User: The target is the bacterial large ribosomal RNA subunit accumulation protein YceD: MSAQAVIDPLRFAKTGESLAGAVDLASLPRLQDRLAKAEGQARYRLTGQGSETRKPSLHLQVEAELHLVCQRCLEPYPFRLEMDATLLLARNEAELAAWEEADPLCEGLVAEAQLDVLALVEDEILLGLPMVPKHPEGECPERA

The starting design is a 64-residue minibinder: SELERARAEFRRKYPRAYDYFIDNYAYSKDIRELLEEVLAIEPGARRQFIEVWQALRREVRRSR

Predicted starting complex, target first:
């Protein structure tokens, strides 16, 4: 696990920091079983948000071109992913659970002192994958 | 219309969950329109989509 992309999220949010980068798709372990090939990179930008009057949050943007395996024809196809999330920073698991109970669509994370940014990027990619990947309608190649 | 306003309000408030379910279930234009209509008027259907989205997010968190 690379220490280069570890942040203190509450400080990051309060200071309004921003960081951007790219990560090789091949280095994201939870994706490997989902990719037809692991060529290319995901690009991301993380921005801290918050003030004395607003809850701290992280704004995460991720984009990538992935190669998935079509479940209809079993051939690879390109899949463009663009994710844009705002994640509220909870002090602990109990606070996050309470937020999710009050609003089941609340998107948050626990503000651990050392937050792995690449794990967040991988989370967003996983959330953006179709459950049943398939070529767009009419684009499966004919069987040879 | 009242239906179009209800749909827009749900999508505005929960855009990621809305788009996730439409993208995964609406594999034709006719089915997309039906899903959007059902989500706009049926609280039970909205509740089910919310529960599935929340479960997916928890699963992704757990898989770290």
């Amino acid at each position: 696990m690379s220490a280069q992309a570890v942040i203190d999220p509450l400080r990051f949010a309060k200071t309004g920091e921003s960081l951007a980068g790219a990560v090789d798709l091949a280095s994201l372990p939870r994706l490997q079983d989902r990719l037809a090939k692991a060529e290319g990179q995901a690009r991301y930008r993380l921005t801290g948000q918050g003030s004395e009057t607003r809850k701290p949050s992280l704004h995460l943007q991720v984009e990538a071109e992935l190669h998935l395996v079509c479940q209809r024809c079993l051939e690879p196809y390109p899949f463009r992913l663009e994710m844009d999330a705002t994640l509220l920073l909870a002090r602990n698991e109990a606070e996050l659970a309470a937020w999710e109970e009050a609003d089941p669509l609340c998107e948050g994370l626990v503000a651990e002192a050392q937050l792995d940014v690449l794990a967040l990027v991988e989370d967003e990619i996983l959330l953006g994958l179709p459950m049943v990947p398939k070529h767009p309608e009419g684009e499966c190649p004919e069987r040879a | 219309s009242e239906l179009e306003r209800a749909r827009a309000e749900f999508r505005r408030k929960y855009p990621r969950a809305y788009d996730y379910f439409i993208d995964n279930y609406a594999y034709s234009k006719d089915i997309r329109e039906l899903l959007e209509e059902v989500l706009a008027i049926e609280p039970g259907a909205r509740r089910q989509f919310i529960e599935v989205w929340q479960a997916l997010r928890r699963e992704v968190r757990r898989s770290r």

How does it sit on the target?

Reply: Mainly through its fourth helix. Binder Trp53, Leu56, Arg57 and Val60 gather around target Leu127, while binder Ile50 lies against the target loop at Pro104 and Leu105. Arginines form salt bridges with target Glu100, Glu107, Asp123 and Glu124, and the binder's second helix touches target Met131. All structures here, and all verdicts on binding, are computed rather than measured.

User: Is Arg16Gly + Val60Pro likely to make the binder stickier?

Reply: No, likely less sticky. Binder Arg16, in helix 2, pairs with target Glu107 and Glu124, and Val60, in helix 4, rests against target Leu126 and Leu127. The candidate cannot be placed reliably. Glycine and proline both tend to destabilise helices, so either could contribute.

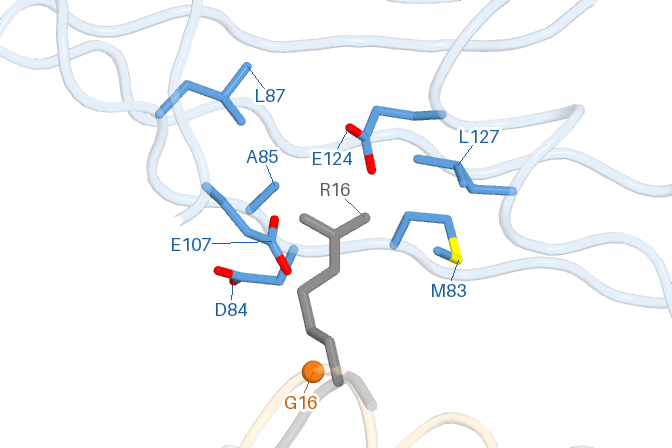
Arg16Gly is overlaid on the earlier pose, with the old side chain gray, the new residue orange and target residues, including Glu107 and Glu124, blue. Only one of the repeated predictions is pictured each time, with dashes for its possible hydrogen bonds; the text goes by what most predictions agree on, which may be fewer bonds.

User: Does Ala17Phe + Asn24Tyr + Val60Trp favour binding or disfavour it?

Reply: It is predicted to disfavour it. In binder helix 2, Ala17 has no lasting contact, while Asn24 hydrogen-bonds to the backbone of target Met131. All three replacements add bulk, so crowding is plausible, but no dependable arrangement emerges to show it.

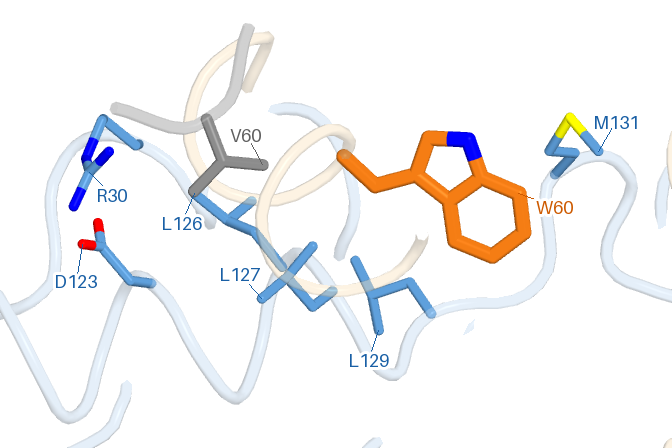
Val60Trp is overlaid on the earlier pose near target Arg30, Leu126 and Leu127.

User: Characterise the binding outcome of Trp53Phe + Gln54Arg.

Reply: Impaired binding is predicted. The original helix 4 residues touch target Leu127 and Pro104 respectively. Where the smaller ring and added charge would sit is uncertain, so the contacts leave this unexplained.

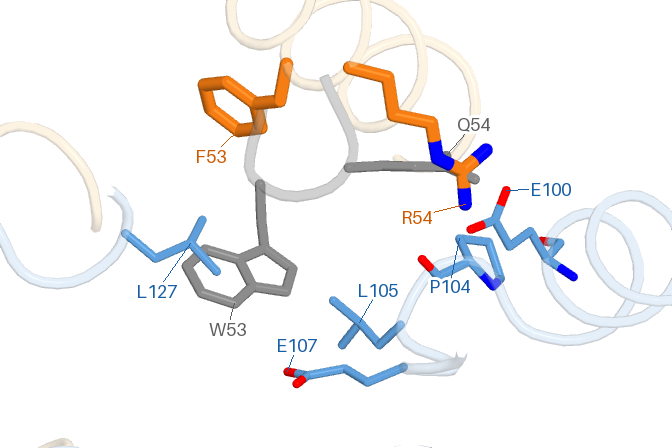
Trp53Phe + Gln54Arg is superimposed on the earlier pose beside target Pro104 and Leu127.

User: Is the interaction likely to be reinforced by Tyr20Phe + Arg61Ser?

Reply: No, likely undermined. Binder Tyr20, which leans on target Met131, loses its hydroxyl, and serine cannot reproduce the salt bridge from binder Arg61 to target Glu100. That charge pair may matter, though the new complex is too uncertain to tell.

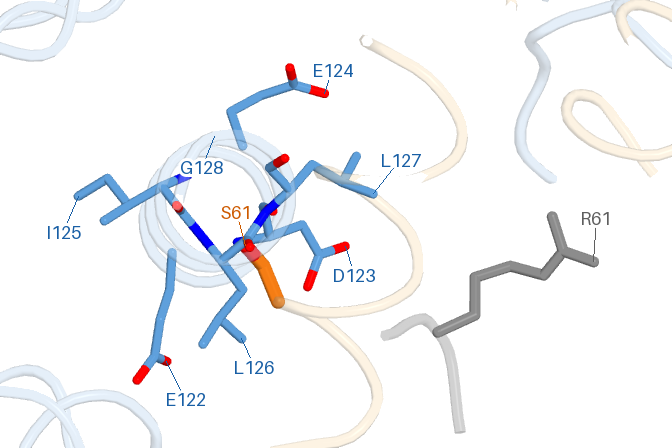
Arg61Ser is overlaid on the earlier pose with target Asp123, Glu124 and Leu127.

User: Is Arg16Gln + Tyr20Arg + Arg57His likely to make the binder stickier?

Reply: Yes, likely much stickier, and this candidate becomes the current lead. The binder sits differently, with neither Gln16 nor Arg20 steadily touching the target. In helix 4, His57 gives up arginine's salt bridge to target Glu100, hydrogen-bonds to target Glu107 and stays against target Leu127. The gain may come from the new placement as a whole, and no single replacement can be credited.

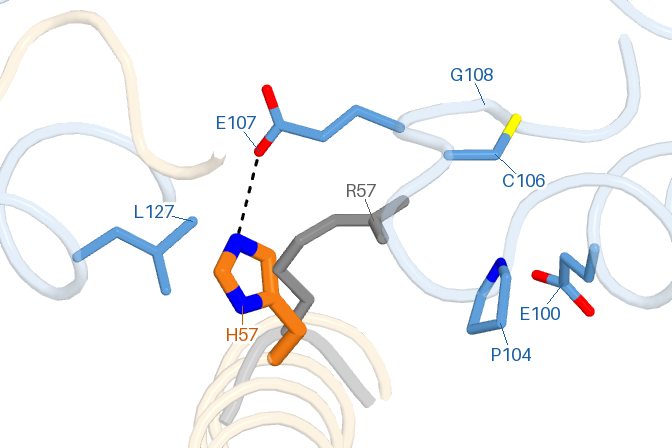
Arg57His is shown with target Glu100, Glu107 and Leu127.

User: Does Phe21Leu + Arg32Trp + Trp53Val favour binding or disfavour it?

Reply: It strongly disfavours predicted binding. In the current lead, Phe21 meets target Met131, Arg32 in helix 3 pairs with target Asp103, and Trp53 covers target Leu105 and Glu107. The candidate finds no convincing placement, perhaps because two aromatic contacts and a salt bridge are disturbed together.

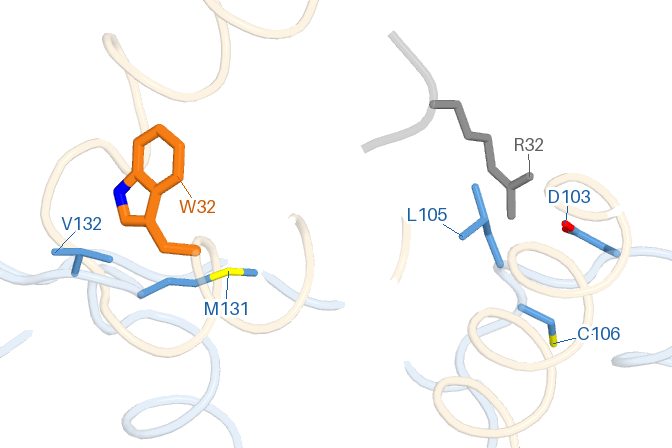
Arg32Trp is laid over the earlier pose beside target Asp103 and Leu105.

User: What is the binding outcome of Trp53Phe + Leu56Asn?

Reply: Greatly improved binding is predicted, so both replacements join the current lead. Binder Phe53 keeps tryptophan's contacts with target Leu105 and Glu107, while Asn56 leaves target Leu127 but stays on Met131. Elsewhere, binder Tyr25 gains a hydrogen bond to the target's Leu127 backbone, and binder Ile31 and Phe49 reach target Leu105, although binder Arg32 and His57 each lose a hydrogen bond. The pair may let neighbouring helices settle more snugly.

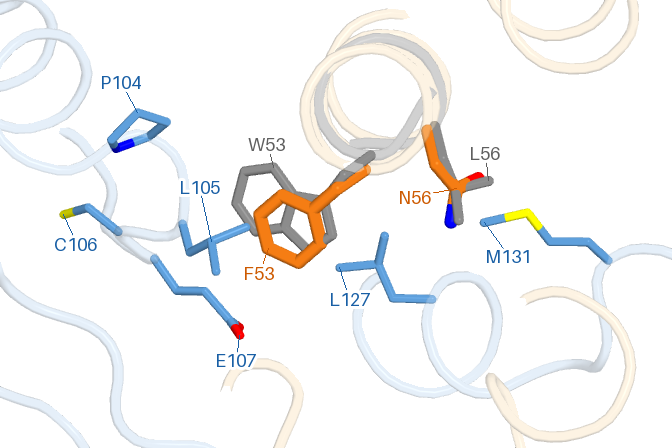
Trp53Phe + Leu56Asn appears with target Leu105, Glu107, Leu127 and Met131.

User: Is Arg7Lys + Ile31Phe likely to reinforce the interaction?

Reply: No, it is likely to undermine it severely. Arg7, in binder helix 1, lies against target Met131, and Ile31, in helix 3, against target Leu105. Lysine keeps the charge and phenylalanine stays nonpolar, which suggests that shape matters, but there is no trustworthy structure to check.

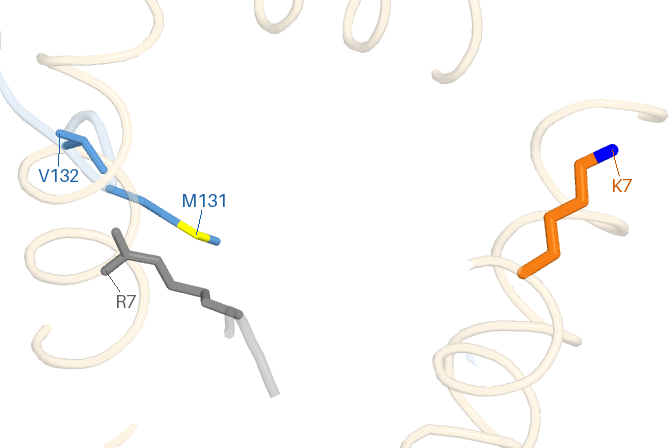
Arg7Lys is overlaid on the earlier pose near target Met131 and Val132.

User: Would Tyr25Ile + Tyr27Phe make the binder stickier?

Reply: No, likely less sticky. In helix 2, Ile25 loses tyrosine's hydrogen bond to the target's Leu127 backbone and only grazes Met131. Binder Phe27 still meets target Phe79, though its neighbour Ala26 no longer does. Position 25 looks the likelier cause, and a restored bond from binder His57 to target Glu107 apparently does not compensate.

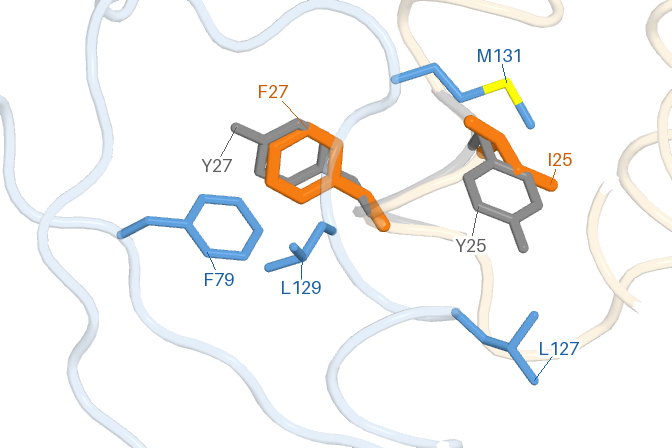
Tyr25Ile + Tyr27Phe is shown with target Phe79, Leu127 and Met131.

User: Does Ala26Arg + Phe49Leu favour binding or disfavour it?

Reply: It is expected to disfavour it. Binder Ala26 nestles against target Phe79 and Pro130, whereas arginine reaches target Gly128 and Leu129 and bonds to the Leu127 backbone. Binder Tyr27 also gains a hydrogen bond, to target Tyr77, but Leu49 in helix 4 lets go of target Leu105. The added polar contacts may not repay the lost nonpolar ones.

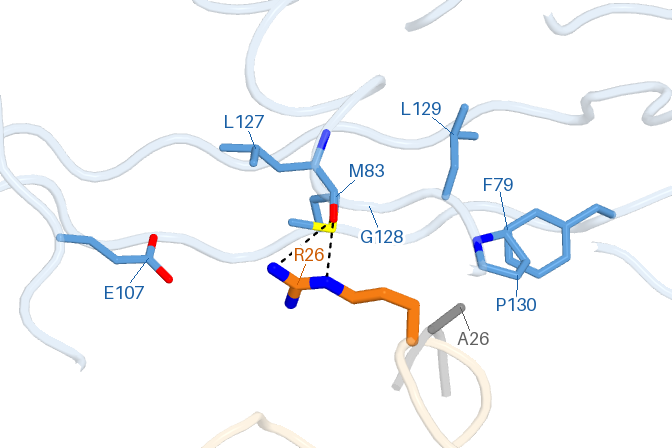
Ala26Arg appears with target Phe79, Leu127, Gly128 and Pro130.

User: Characterise the binding outcome of Asp30Asn + Phe53Trp + His57Arg.

Reply: Essentially unchanged binding is predicted, so the current lead stays. Binder loop position 30 has no steady contact either way. Trp53 covers the same target residues as phenylalanine, and Arg57 adds a salt bridge to target Glu107 while still touching Leu127. That gain may be offset as binder Phe49 leaves target Leu105 and binder Arg61 parts from target Glu100.

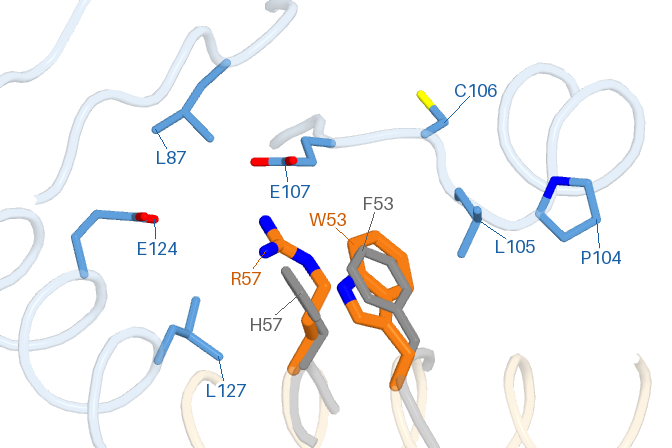
Phe53Trp + His57Arg is shown with target Leu105, Glu107 and Leu127.

User: Is the interaction likely to be reinforced by Ile31Trp + Ile50Met + Phe53Tyr?

Reply: No, likely undermined. Binder Trp31 stays on target Leu105, Met50 touches that leucine as well as target Pro104, and Tyr53 keeps the leucine but loses target Glu107. The contacts offer no clear cause, though extra bulk may fit this loop less well.

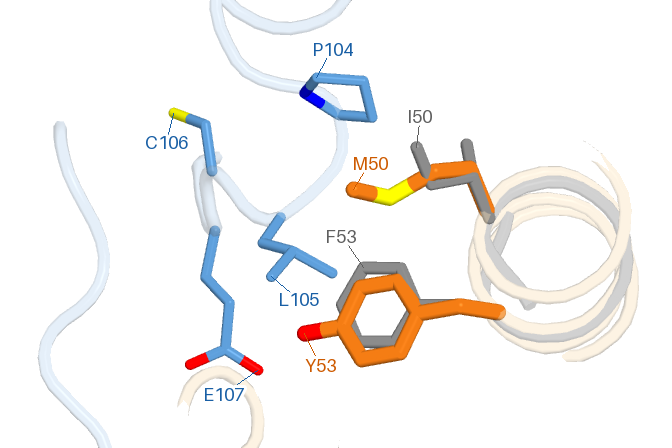
Ile50Met + Phe53Tyr appears beside target Pro104, Leu105 and Glu107.

User: Is Gln54Phe + Asn56Asp likely to make the binder stickier?

Reply: No, likely far less sticky. Binder Gln54 hydrogen-bonds to the backbone of target Pro104, and binder Asn56 lies against target Met131. A phenylalanine side chain cannot make that bond, and aspartate would put a charge beside a nonpolar residue. Either could hurt, but the candidate's placement is uncertain.

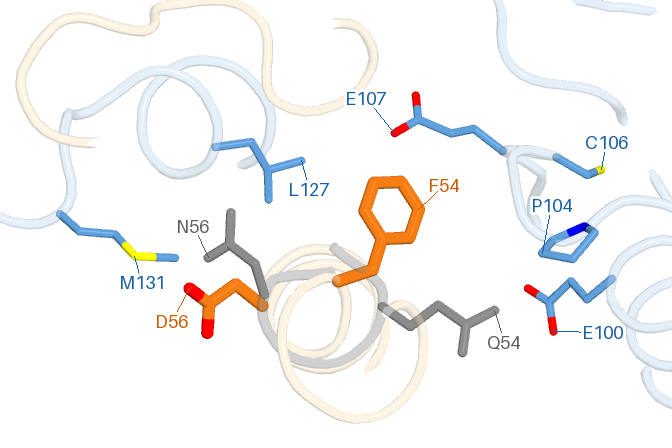
Gln54Phe + Asn56Asp is shown with target Pro104, Leu127 and Met131.

User: Does Arg32Tyr + His57Ala favour binding or disfavour it?

Reply: It strongly disfavours modelled binding. Binder Tyr32 trades the salt bridge with target Asp103 for a hydrogen bond, and Ala57 scarcely reaches target Leu127. Binder Tyr25 also loses its bond to the target backbone, and Phe53 slips off target Glu107. Lost charge pairing and looser packing may both contribute.

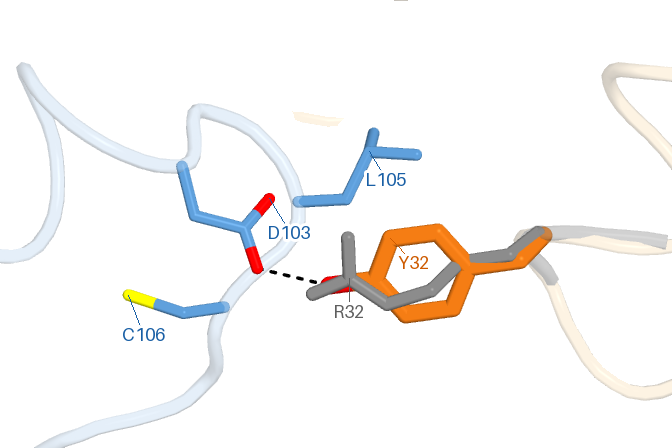
Arg32Tyr appears with target Asp103, Leu105 and Cys106.

User: How would you characterise binding with Tyr25Gln + Arg61Pro?

Reply: It is predicted to be greatly impaired. The binder gives up a ring against target Met131 and a salt bridge to target Glu100, and proline may distort the end of helix 4. No reliable arrangement shows what the new residues touch.

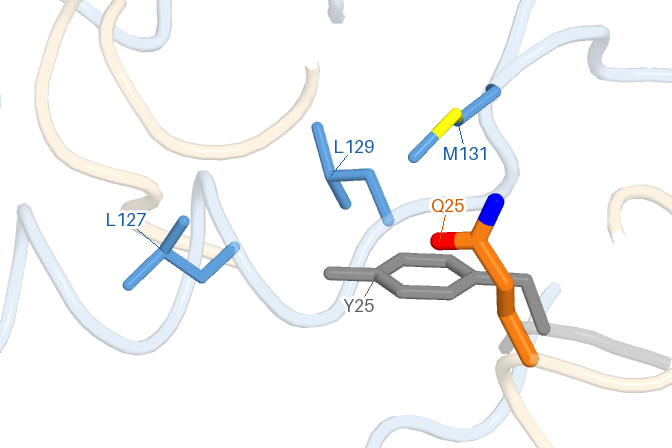
Tyr25Gln is superimposed on the earlier pose near target Leu127, Leu129 and Met131.

User: Is the interaction likely to be reinforced by Tyr27Gly + Phe49Glu + His57Glu?

Reply: No, likely undermined by a wide margin. Binder Gly27 exchanges ring contact with target Phe79 for a backbone bond to target Gly128, and Glu49 loses hold of target Leu105. Binder Glu57 still touches target Leu127 but sits near target Glu107, probably repelling it. The binder shifts, and its Tyr25 hydrogen bond disappears.

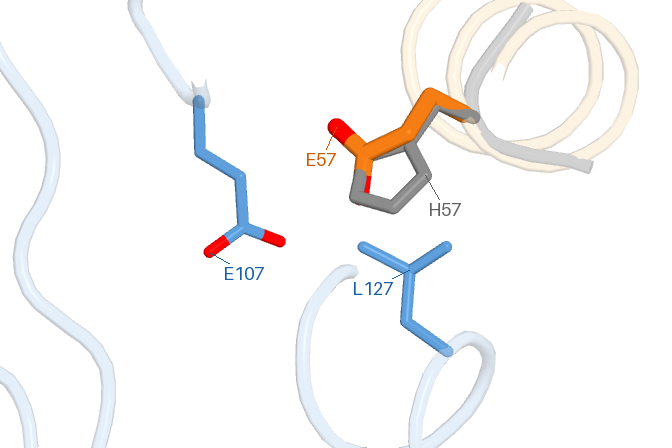
His57Glu is shown with target Glu107 and Leu127.

User: Would Ile22Trp + Asn56Tyr make the binder stickier?

Reply: No, likely much less sticky. Trp22, in helix 2, keeps isoleucine's contacts with target Met131 and Val132. Binder Tyr56 stays on that methionine, touches target Leu127 and bonds to the Leu126 backbone. However, binder Arg7 and Ala26 lose target Met131 and Phe79 respectively, and binder Tyr25 loses its hydrogen bond. The larger rings may displace their neighbours.

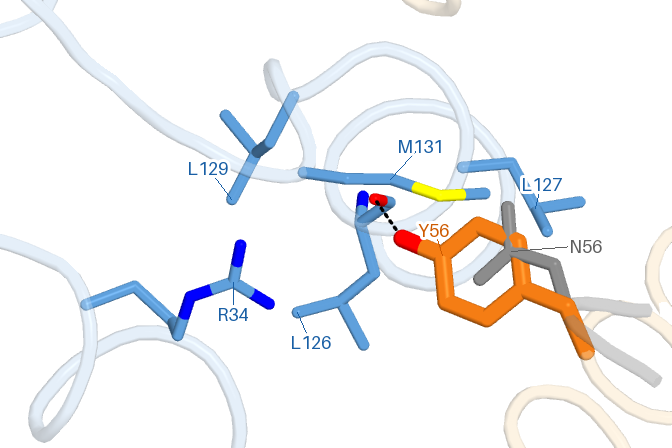
Asn56Tyr appears with target Leu126, Leu127 and Met131.

User: Which design comes out best overall?

Reply: The one carrying Arg16Gln + Tyr20Arg + Trp53Phe + Leu56Asn + Arg57His, with predicted binding far better than the start: SELERARAEFRRKYPQAYDRFIDNYAYSKDIRELLEEVLAIEPGARRQFIEVFQANHREVRRSR

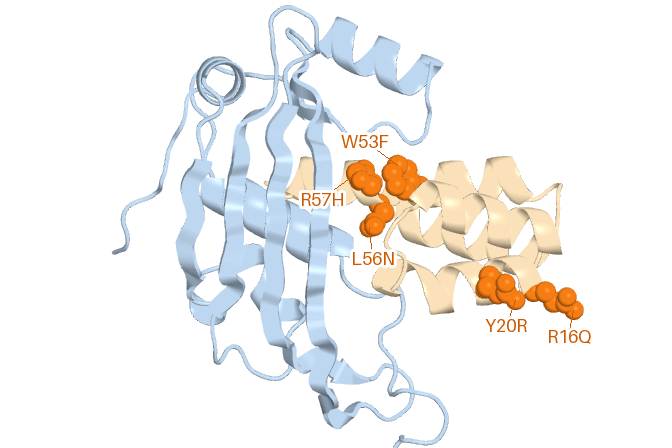
The whole final complex shows the target in pale blue and the binder in pale orange, with side chains that differ from the start as orange spheres.

User: What does this target want from a binder?

Reply: The predictions favour closely fitted, largely nonpolar coverage of several patches. Target Met131 is surrounded by binder Arg7, Phe21, Ile22, Tyr25, Val52 and Asn56. The target's Pro104 and Leu105 take binder Ile31, Phe49, Ile50 and an aromatic ring at 53, where phenylalanine serves and tryptophan can be tolerated. Target Phe79 meets the binder's small Ala26 and aromatic Tyr27, while target Leu127 meets binder Val60 and histidine, or possibly arginine, at 57.

They also favour specific polar links. Tyrosine at binder position 25 bonds to the target's Leu127 backbone, and every candidate that loses this bond is predicted to bind less well. Binder Gln54 bonds to the target's Pro104 backbone, and arginines at 32, 61 and 64 pair with target Asp103, Glu100 and Asp123.

Because the replacements come in groups, preferences at single positions remain inferences. With that limit, the predictions favour a compact, neutral residue at binder position 56, and argue against acidic residues at 49, 56 and 57, glycine or proline within the helices, and bulky rings at 22, 31 and 32.